The target was coenzyme PQQ synthesis protein D (PqqD) from Actinomycetes: METFLRSELELAVTEYGAVLLDLRDGQYWQLSRTAARVVQALRDGRGRDGAVADLTSHFDVAVERARQDVDTLLDELRSAGLAVR

The starting nanobody, numbered sequentially rather than by an antibody scheme, was: QVQLVESGGGSVQAGGSLRLSCAASGSIKSIVLIGWFRQAPGKEREGVAALLLEFGGTYYANSVKGRFTVSLDNAKNTVYLQMNSLKPEDTALYYCAADAFTSSAEVRPRRFSYWGQGTQVTVSA

In silico complex, binder last:
């Protein structure tokens, strides 16, 4: 199952995470550093596996934990209406 | 606790320029995001531009990319919207809005909490 970010969102990277901004209605989402990495991987088209690789590259985490964390974050993005599928 | 006051609106012919100002006062230390919005008569309010204060990221609606620029004067606590190459469809009441965040949740929905009263921009053919 491939997960894609909803189109029309602007990603603003910060030192402590990121902001996803929907300028159409002024809705935005505050993201942690971990969530920001996952969102960036999805936006770049690198998918779930790219997000896992990013977490293992930038954080001291085993690959199995990174997979769990990515899957949890994808579920949060879907629940927030930010991801298709 | 935060007041936002827009200024700089007015009438201009198509092709012209205007600079809007949004002066912030009150408990402004926690503001991290400022946006510009506009509402034409009979239409929904729409986002125009945004500025992330700490790191200077700027973001624009596709309809204004290349024509509008946001900037910040930290000394005056003022955000500007420079509007160039104005078109009649840019006619609207322009608002600035701001928000602060203190949450550490992984993904947290937010809306702009503070809004100015708006300044009118009218662009004639």

Every structure and outcome described here reflects a computed prediction of the interface, not a laboratory measurement.

The modeled complex suggested that A105Y and V107I, both in CDR3, loosened binding relative to the starting design. Binder V107 had rested against target W29 and L31, while A105 only grazed target Q30 and S32. The variant could not be placed reliably, so crowding by the larger side chains was only a possible explanation.

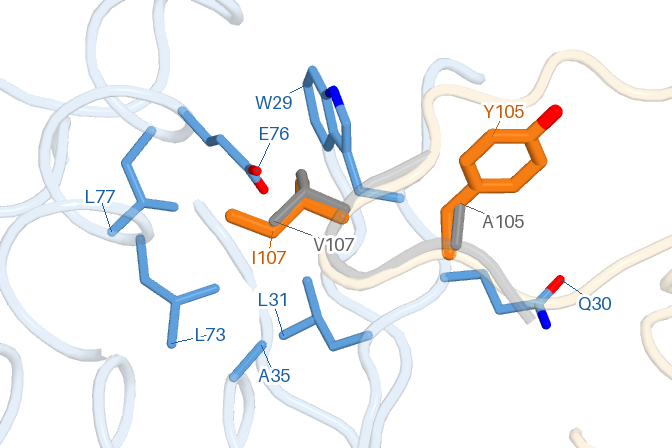
V107I and A105Y near target W29, L31 and L73, with old side chains gray, new ones orange and target residues blue. In every panel, a dashed line is a polar contact in that particular model; the text follows the consensus of the predictions, so the two can differ.

In silico, L33G with D99E lowered affinity. Binder L33 in CDR1 and D99 in CDR3 had both touched target Y28, D99 also through a hydrogen bond. No dependable pose emerged; removing the leucine side chain or lengthening the acid may have weakened the hold on that tyrosine.

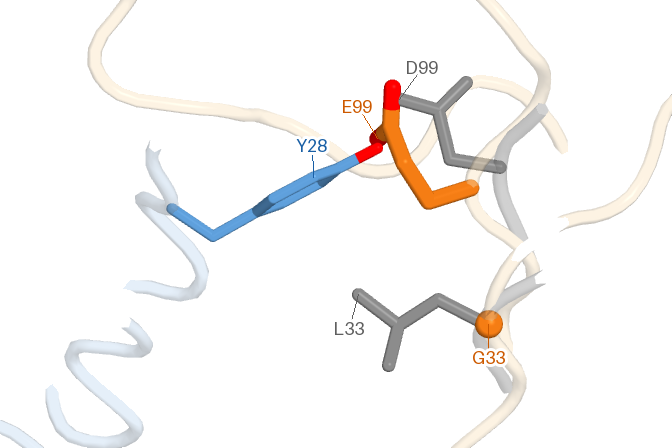
D99E and L33G beside target Y28, with the variant laid onto the earlier design's pose.

In the F55L and P109N variant, predicted recognition of the target was about equal to that of the starting design. Leucine in CDR2 kept the contacts with target T14 and E15. Asparagine stayed against target W29 and added hydrogen bonds to Q27 and the Y28 backbone. Binder L33 and Y59 reached target L21, but binder R110 lost its backbone bond to target Q27, perhaps offsetting the gains.

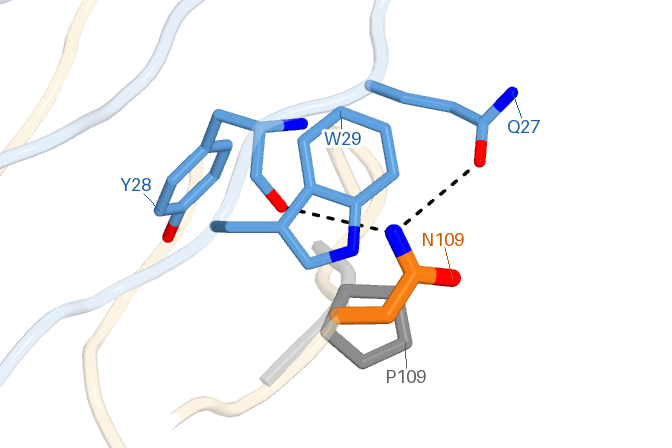
P109N beside target Q27, Y28 and W29.

Modeling suggested that F101I with R108K left binding essentially unchanged. Isoleucine retained target Q30 but lost the ring's contacts with target V19 and Y28, at no evident cost. Binder position 108 bonded to target Q30 backbone to backbone, which lysine did as readily as arginine.

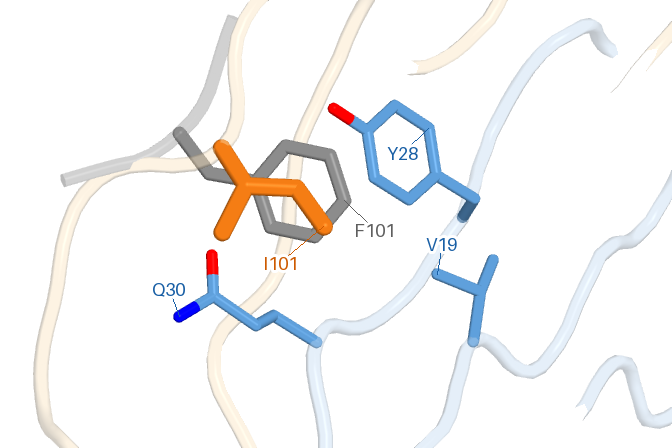
F101I with target V19, Y28 and Q30.

Together, L52M, Y59H, E106W and F112L were expected to lower affinity. Binder L52 had contacted target T14, Y59 target E10 and A12, and F112 target G26 and Y28, while E106 hydrogen-bonded to target S32. With swaps spread across CDR2 and CDR3 and no trustworthy pose, the loss could not be assigned.

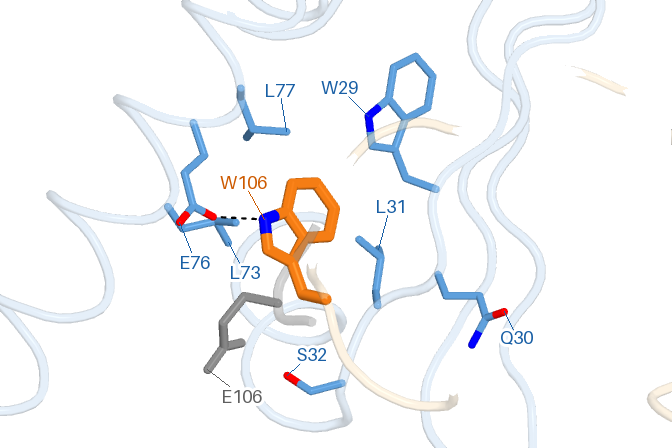
E106W near target S32, L73 and E76.

With A50M and F55L, computed recognition roughly matched that of the starting design, which remained the best design so far. Methionine turned a marginal approach to target L23 into a nonpolar contact, and binder Y59 gained target L21. Leucine kept target T14 but not E15. As before, binder position 55 did not appear to need an aromatic ring.

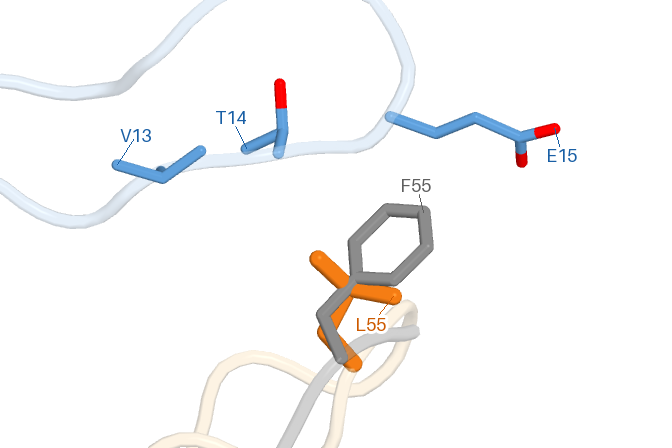
F55L beside target V13, T14 and E15.

The modeled complex indicated that V32L, E54D, F55V and R110I tightened binding greatly, and all four were carried forward. Binder R110 had hydrogen-bonded to target Q27 and Y28; isoleucine kept the backbone pairing with Y28 and lay across target V19, Y28, W29 and Q30, a largely nonpolar patch that plausibly suited it better. Binder D54 gained a bond to the backbone of target E15, despite their like charges, whereas binder L32 and V55 made only glancing contact. Binder D99 let go of target Y28. No single swap could be credited.

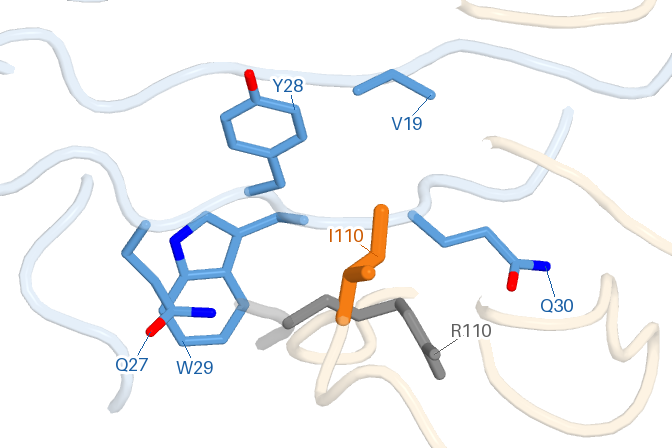
R110I among target V19, Q27, Y28, W29 and Q30.

In silico, L32I, F101W, T102P and V107R sharply lowered affinity relative to this new design. Binder V107 had sat against target L31 and L77; arginine left those leucines for a salt bridge with target E76. The pose shifted, and binder E106 lost its hydrogen bonds to target S32. The new charge pair apparently could not compensate.

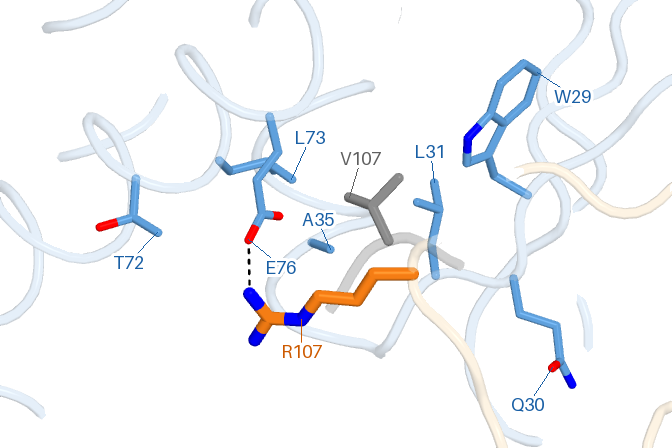
V107R near target W29, L31, L73 and E76.

In the variant with A50L, A105I, E106Q and I110V, predicted recognition was far poorer than in the best design so far. Binder A50 and I110 had both contacted target Y28, and A105 and E106 had lain by target S32. Enlarging the alanines or trimming the isoleucine may have spoiled the fit, but the placement was too uncertain to tell.

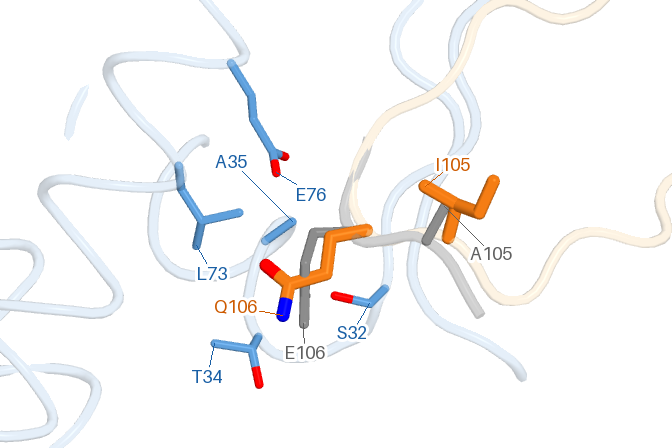
E106Q and A105I near target S32, T34 and L73.

Modeling suggested that D54A with I110L loosened binding substantially. Alanine removed the side chain that had bonded to the backbone of target E15, and leucine changed the branching of the residue covering target V19 and Y28 through Q30. Without a reliable pose, either a lost bond or a poorer shape remained plausible.

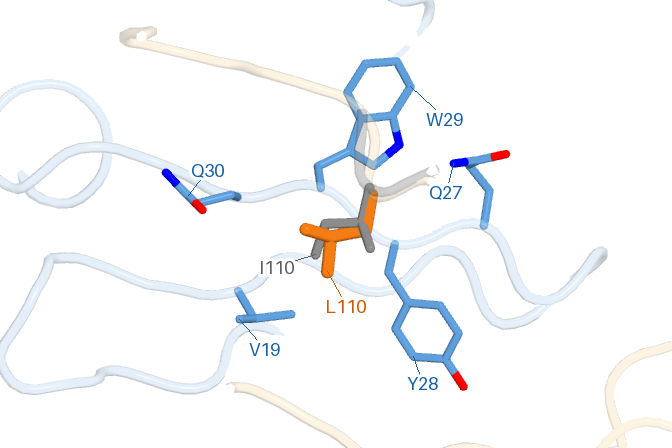
I110L with target V19 and Q27 through Q30.

L33E, V55K, R108I and I110T were expected to reduce affinity markedly. Binder L33 and I110 had offered nonpolar surface to target Y28, and binder R108 had engaged target Q30 through both backbone and side chain. No clear pose formed, possibly because charged or polar groups were costly to bury beside the tyrosine.

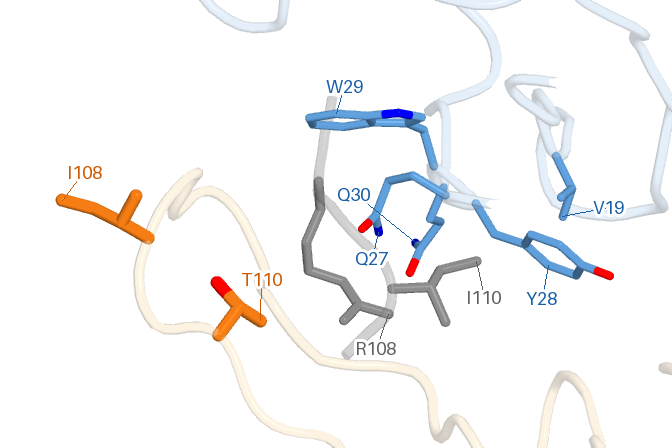
I110T and R108I near target V19, Y28 and Q30, with the variant laid onto the earlier design's pose.

With A50S, F101Y, V107G and I110A, computed recognition was much poorer. Glycine and alanine stripped away the bulk that had met target L31 and L77 and the patch around target Y28, while the other swaps added hydroxyls. Lost nonpolar contact was a reasonable inference, although the binding geometry was unresolved.

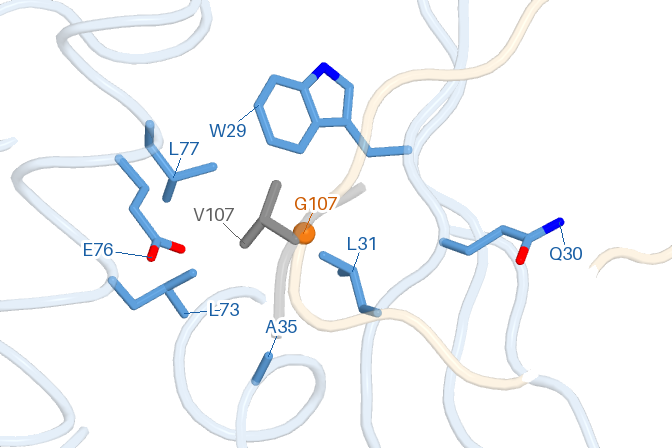
V107G near target W29, L31 and L77.

The modeled complex suggested that L33I, L52F, T102I and E106Q did not appreciably change binding, and they were not kept. Glutamine reproduced the glutamate's hydrogen bonds to target S32 and contact with L73, implying that the charge was dispensable. Both isoleucines preserved the earlier contacts, and binder F52 added target Y28 without net benefit.

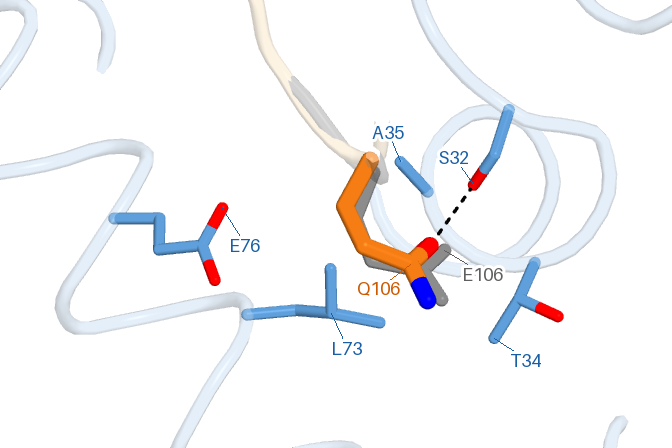
E106Q beside target S32, T34 and L73.

In silico, L33I with Y59I raised affinity greatly, and both swaps joined the best design so far. Binder Y59 had touched target A12 and L21; isoleucine kept these and added target E10, L11 and L20. Binder I33 moved from target Y28 to V19, and the framework backbone at G47 and A49 bonded to target G26 and Y28, respectively. The smaller residue at 59 may have let the binder settle closer to the target's strands, though neither swap was tested alone.

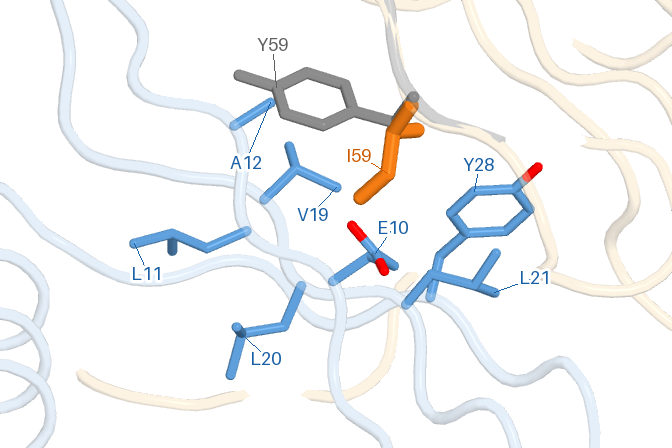
Y59I among target E10, L11, A12, L20 and L21, with the old binder laid onto the new pose.

In the E106P, R108L, P109T and I110V variant, predicted recognition was far poorer than in that design. The backbone pairing with target Y28, Q30 and S32 survived, and threonine bonded to target W29. However, proline and leucine lost the side-chain hydrogen bonds to target S32, T34 and Q30, and valine no longer reached target V19. Backbone pairing alone seemed insufficient.

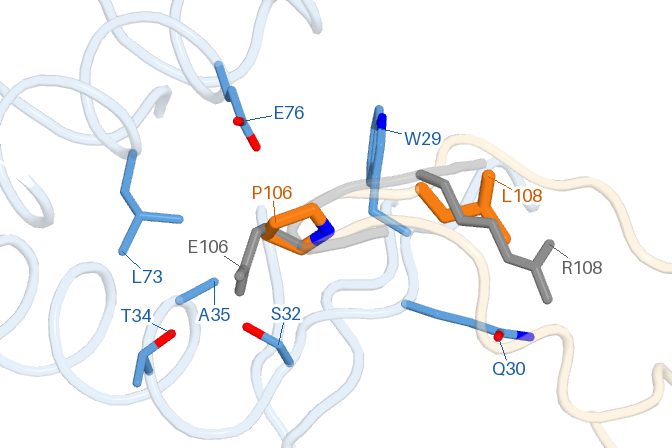
E106P and R108L near target Q30, S32 and T34.

Modeling indicated that A50L, I59P, F101Q and I110Q loosened binding severely, leaving no credible pose. Binder F101 and I110 had both covered target V19 and Q30, and glutamines made that cover polar. Proline may also have distorted the binder strand facing target A12 and L21.

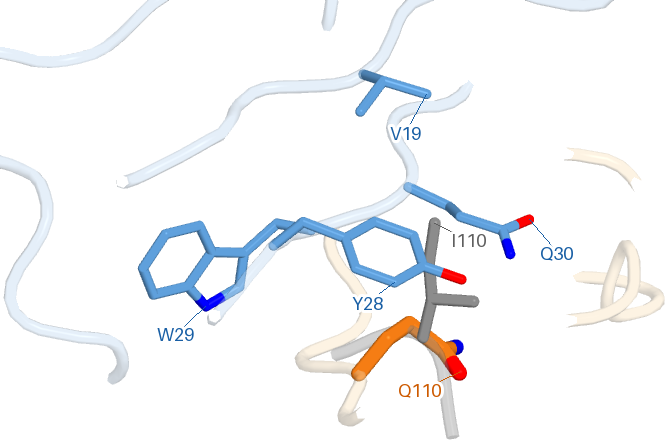
I110Q with target V19, Y28, W29 and Q30.

T58F, I59V, A105D and P109L were expected to lower affinity steeply. Binder T58 and A105 had been peripheral, whereas I59 had nestled between the target's strands and P109 against target Q27 and W29. Altering those closer fits might have been responsible, but the variant had no settled placement to confirm it.

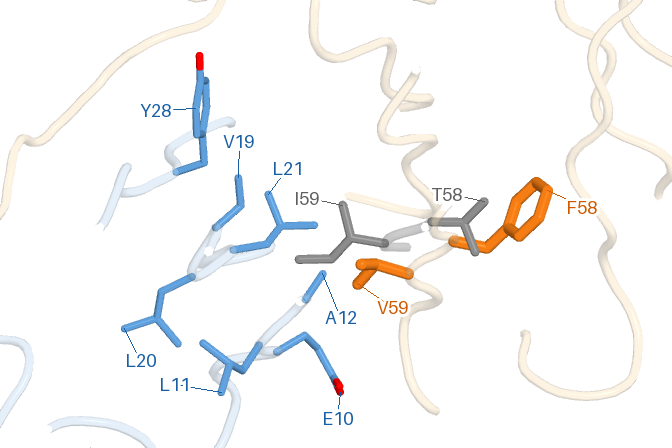
I59V and T58F near target E10, A12, L20 and L21.

With A50V and P109G, computed recognition fell far below that of the best design so far. Valine still met target Y28, but glycine only brushed target Q27 and W29, where proline had rested. Binder I59 gained target V19 while losing E10, L11 and L20. A more flexible CDR3, or extra bulk at binder position 50, may have disturbed the seating.

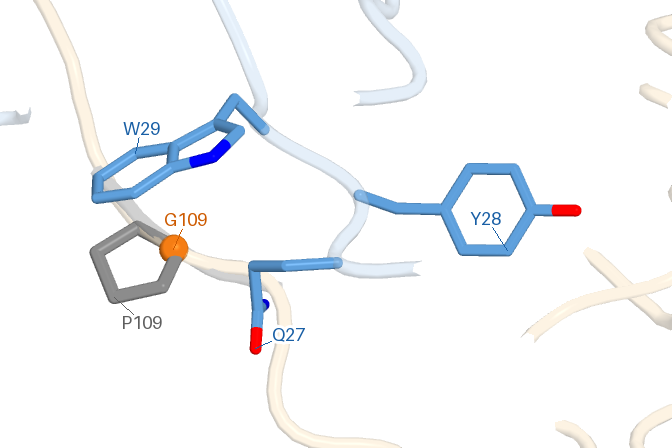
P109G beside target Q27, Y28 and W29.

In silico, A50P, F101Y, E106L and P109Q lowered affinity. Proline lost contact with target Y28, tyrosine exchanged target V19 for Y16, and leucine gave up the side-chain bonds to target S32 and T34. Binder F37 and G47 also lost their holds on target Y28 and G26. New contacts, including the glutamine's hydrogen bond to target Q27, apparently did not make up the difference.

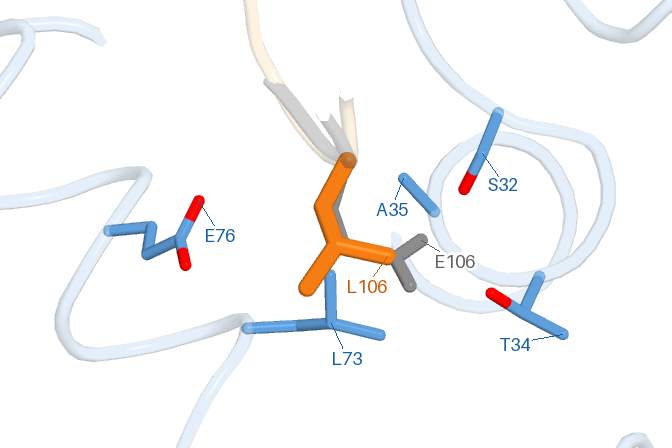
E106L near target S32, T34, L73 and E76.

The best design overall carried V32L, L33I, E54D, F55V, Y59I and R110I, and was predicted, with a confidently modeled interface, to bind far better than the start: QVQLVESGGGSVQAGGSLRLSCAASGSIKSILIIGWFRQAPGKEREGVAALLLDVGGTIYANSVKGRFTVSLDNAKNTVYLQMNSLKPEDTALYYCAADAFTSSAEVRPIRFSYWGQGTQVTVSA

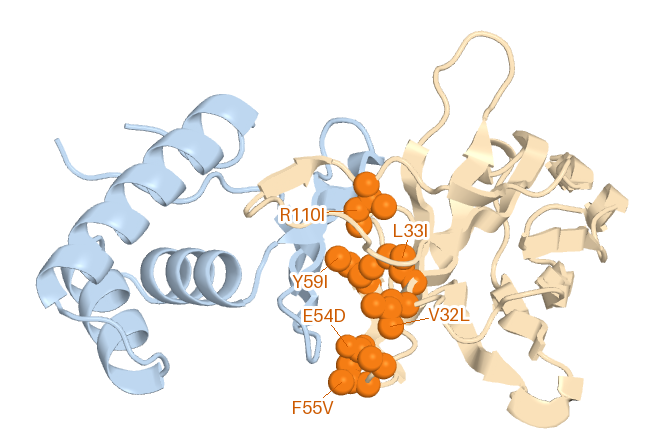
The whole final complex, with the target pale blue, the binder pale orange and side chains that differ from the start as orange spheres.

Overall, the predictions favored a binder that paired its CDR3 backbone with target Y28, Q30 and S32 and covered the neighboring strands with branched nonpolar side chains. That meant isoleucine at binder position 110, over target V19 and Y28 through Q30, and at 59, against target E10 through A12, L20 and L21. Supporting these were valine at 107 for target L31 and L77, arginine at 108 for target Q30, and a hydrogen-bonding glutamate or glutamine at 106 for target S32. Binder I33 and F101 covered target V19, A50 met target Y28, and D54 bonded to the backbone of target E15.

The predictions disfavored variants that replaced binder I110, I59 or V107, even with similar residues, or put a nonpolar side chain at 106 or glycine at 109. Added hydrogen bonds or a salt bridge did not guarantee a gain. Because every variant combined swaps, these preferences were inferred from patterns rather than established position by position.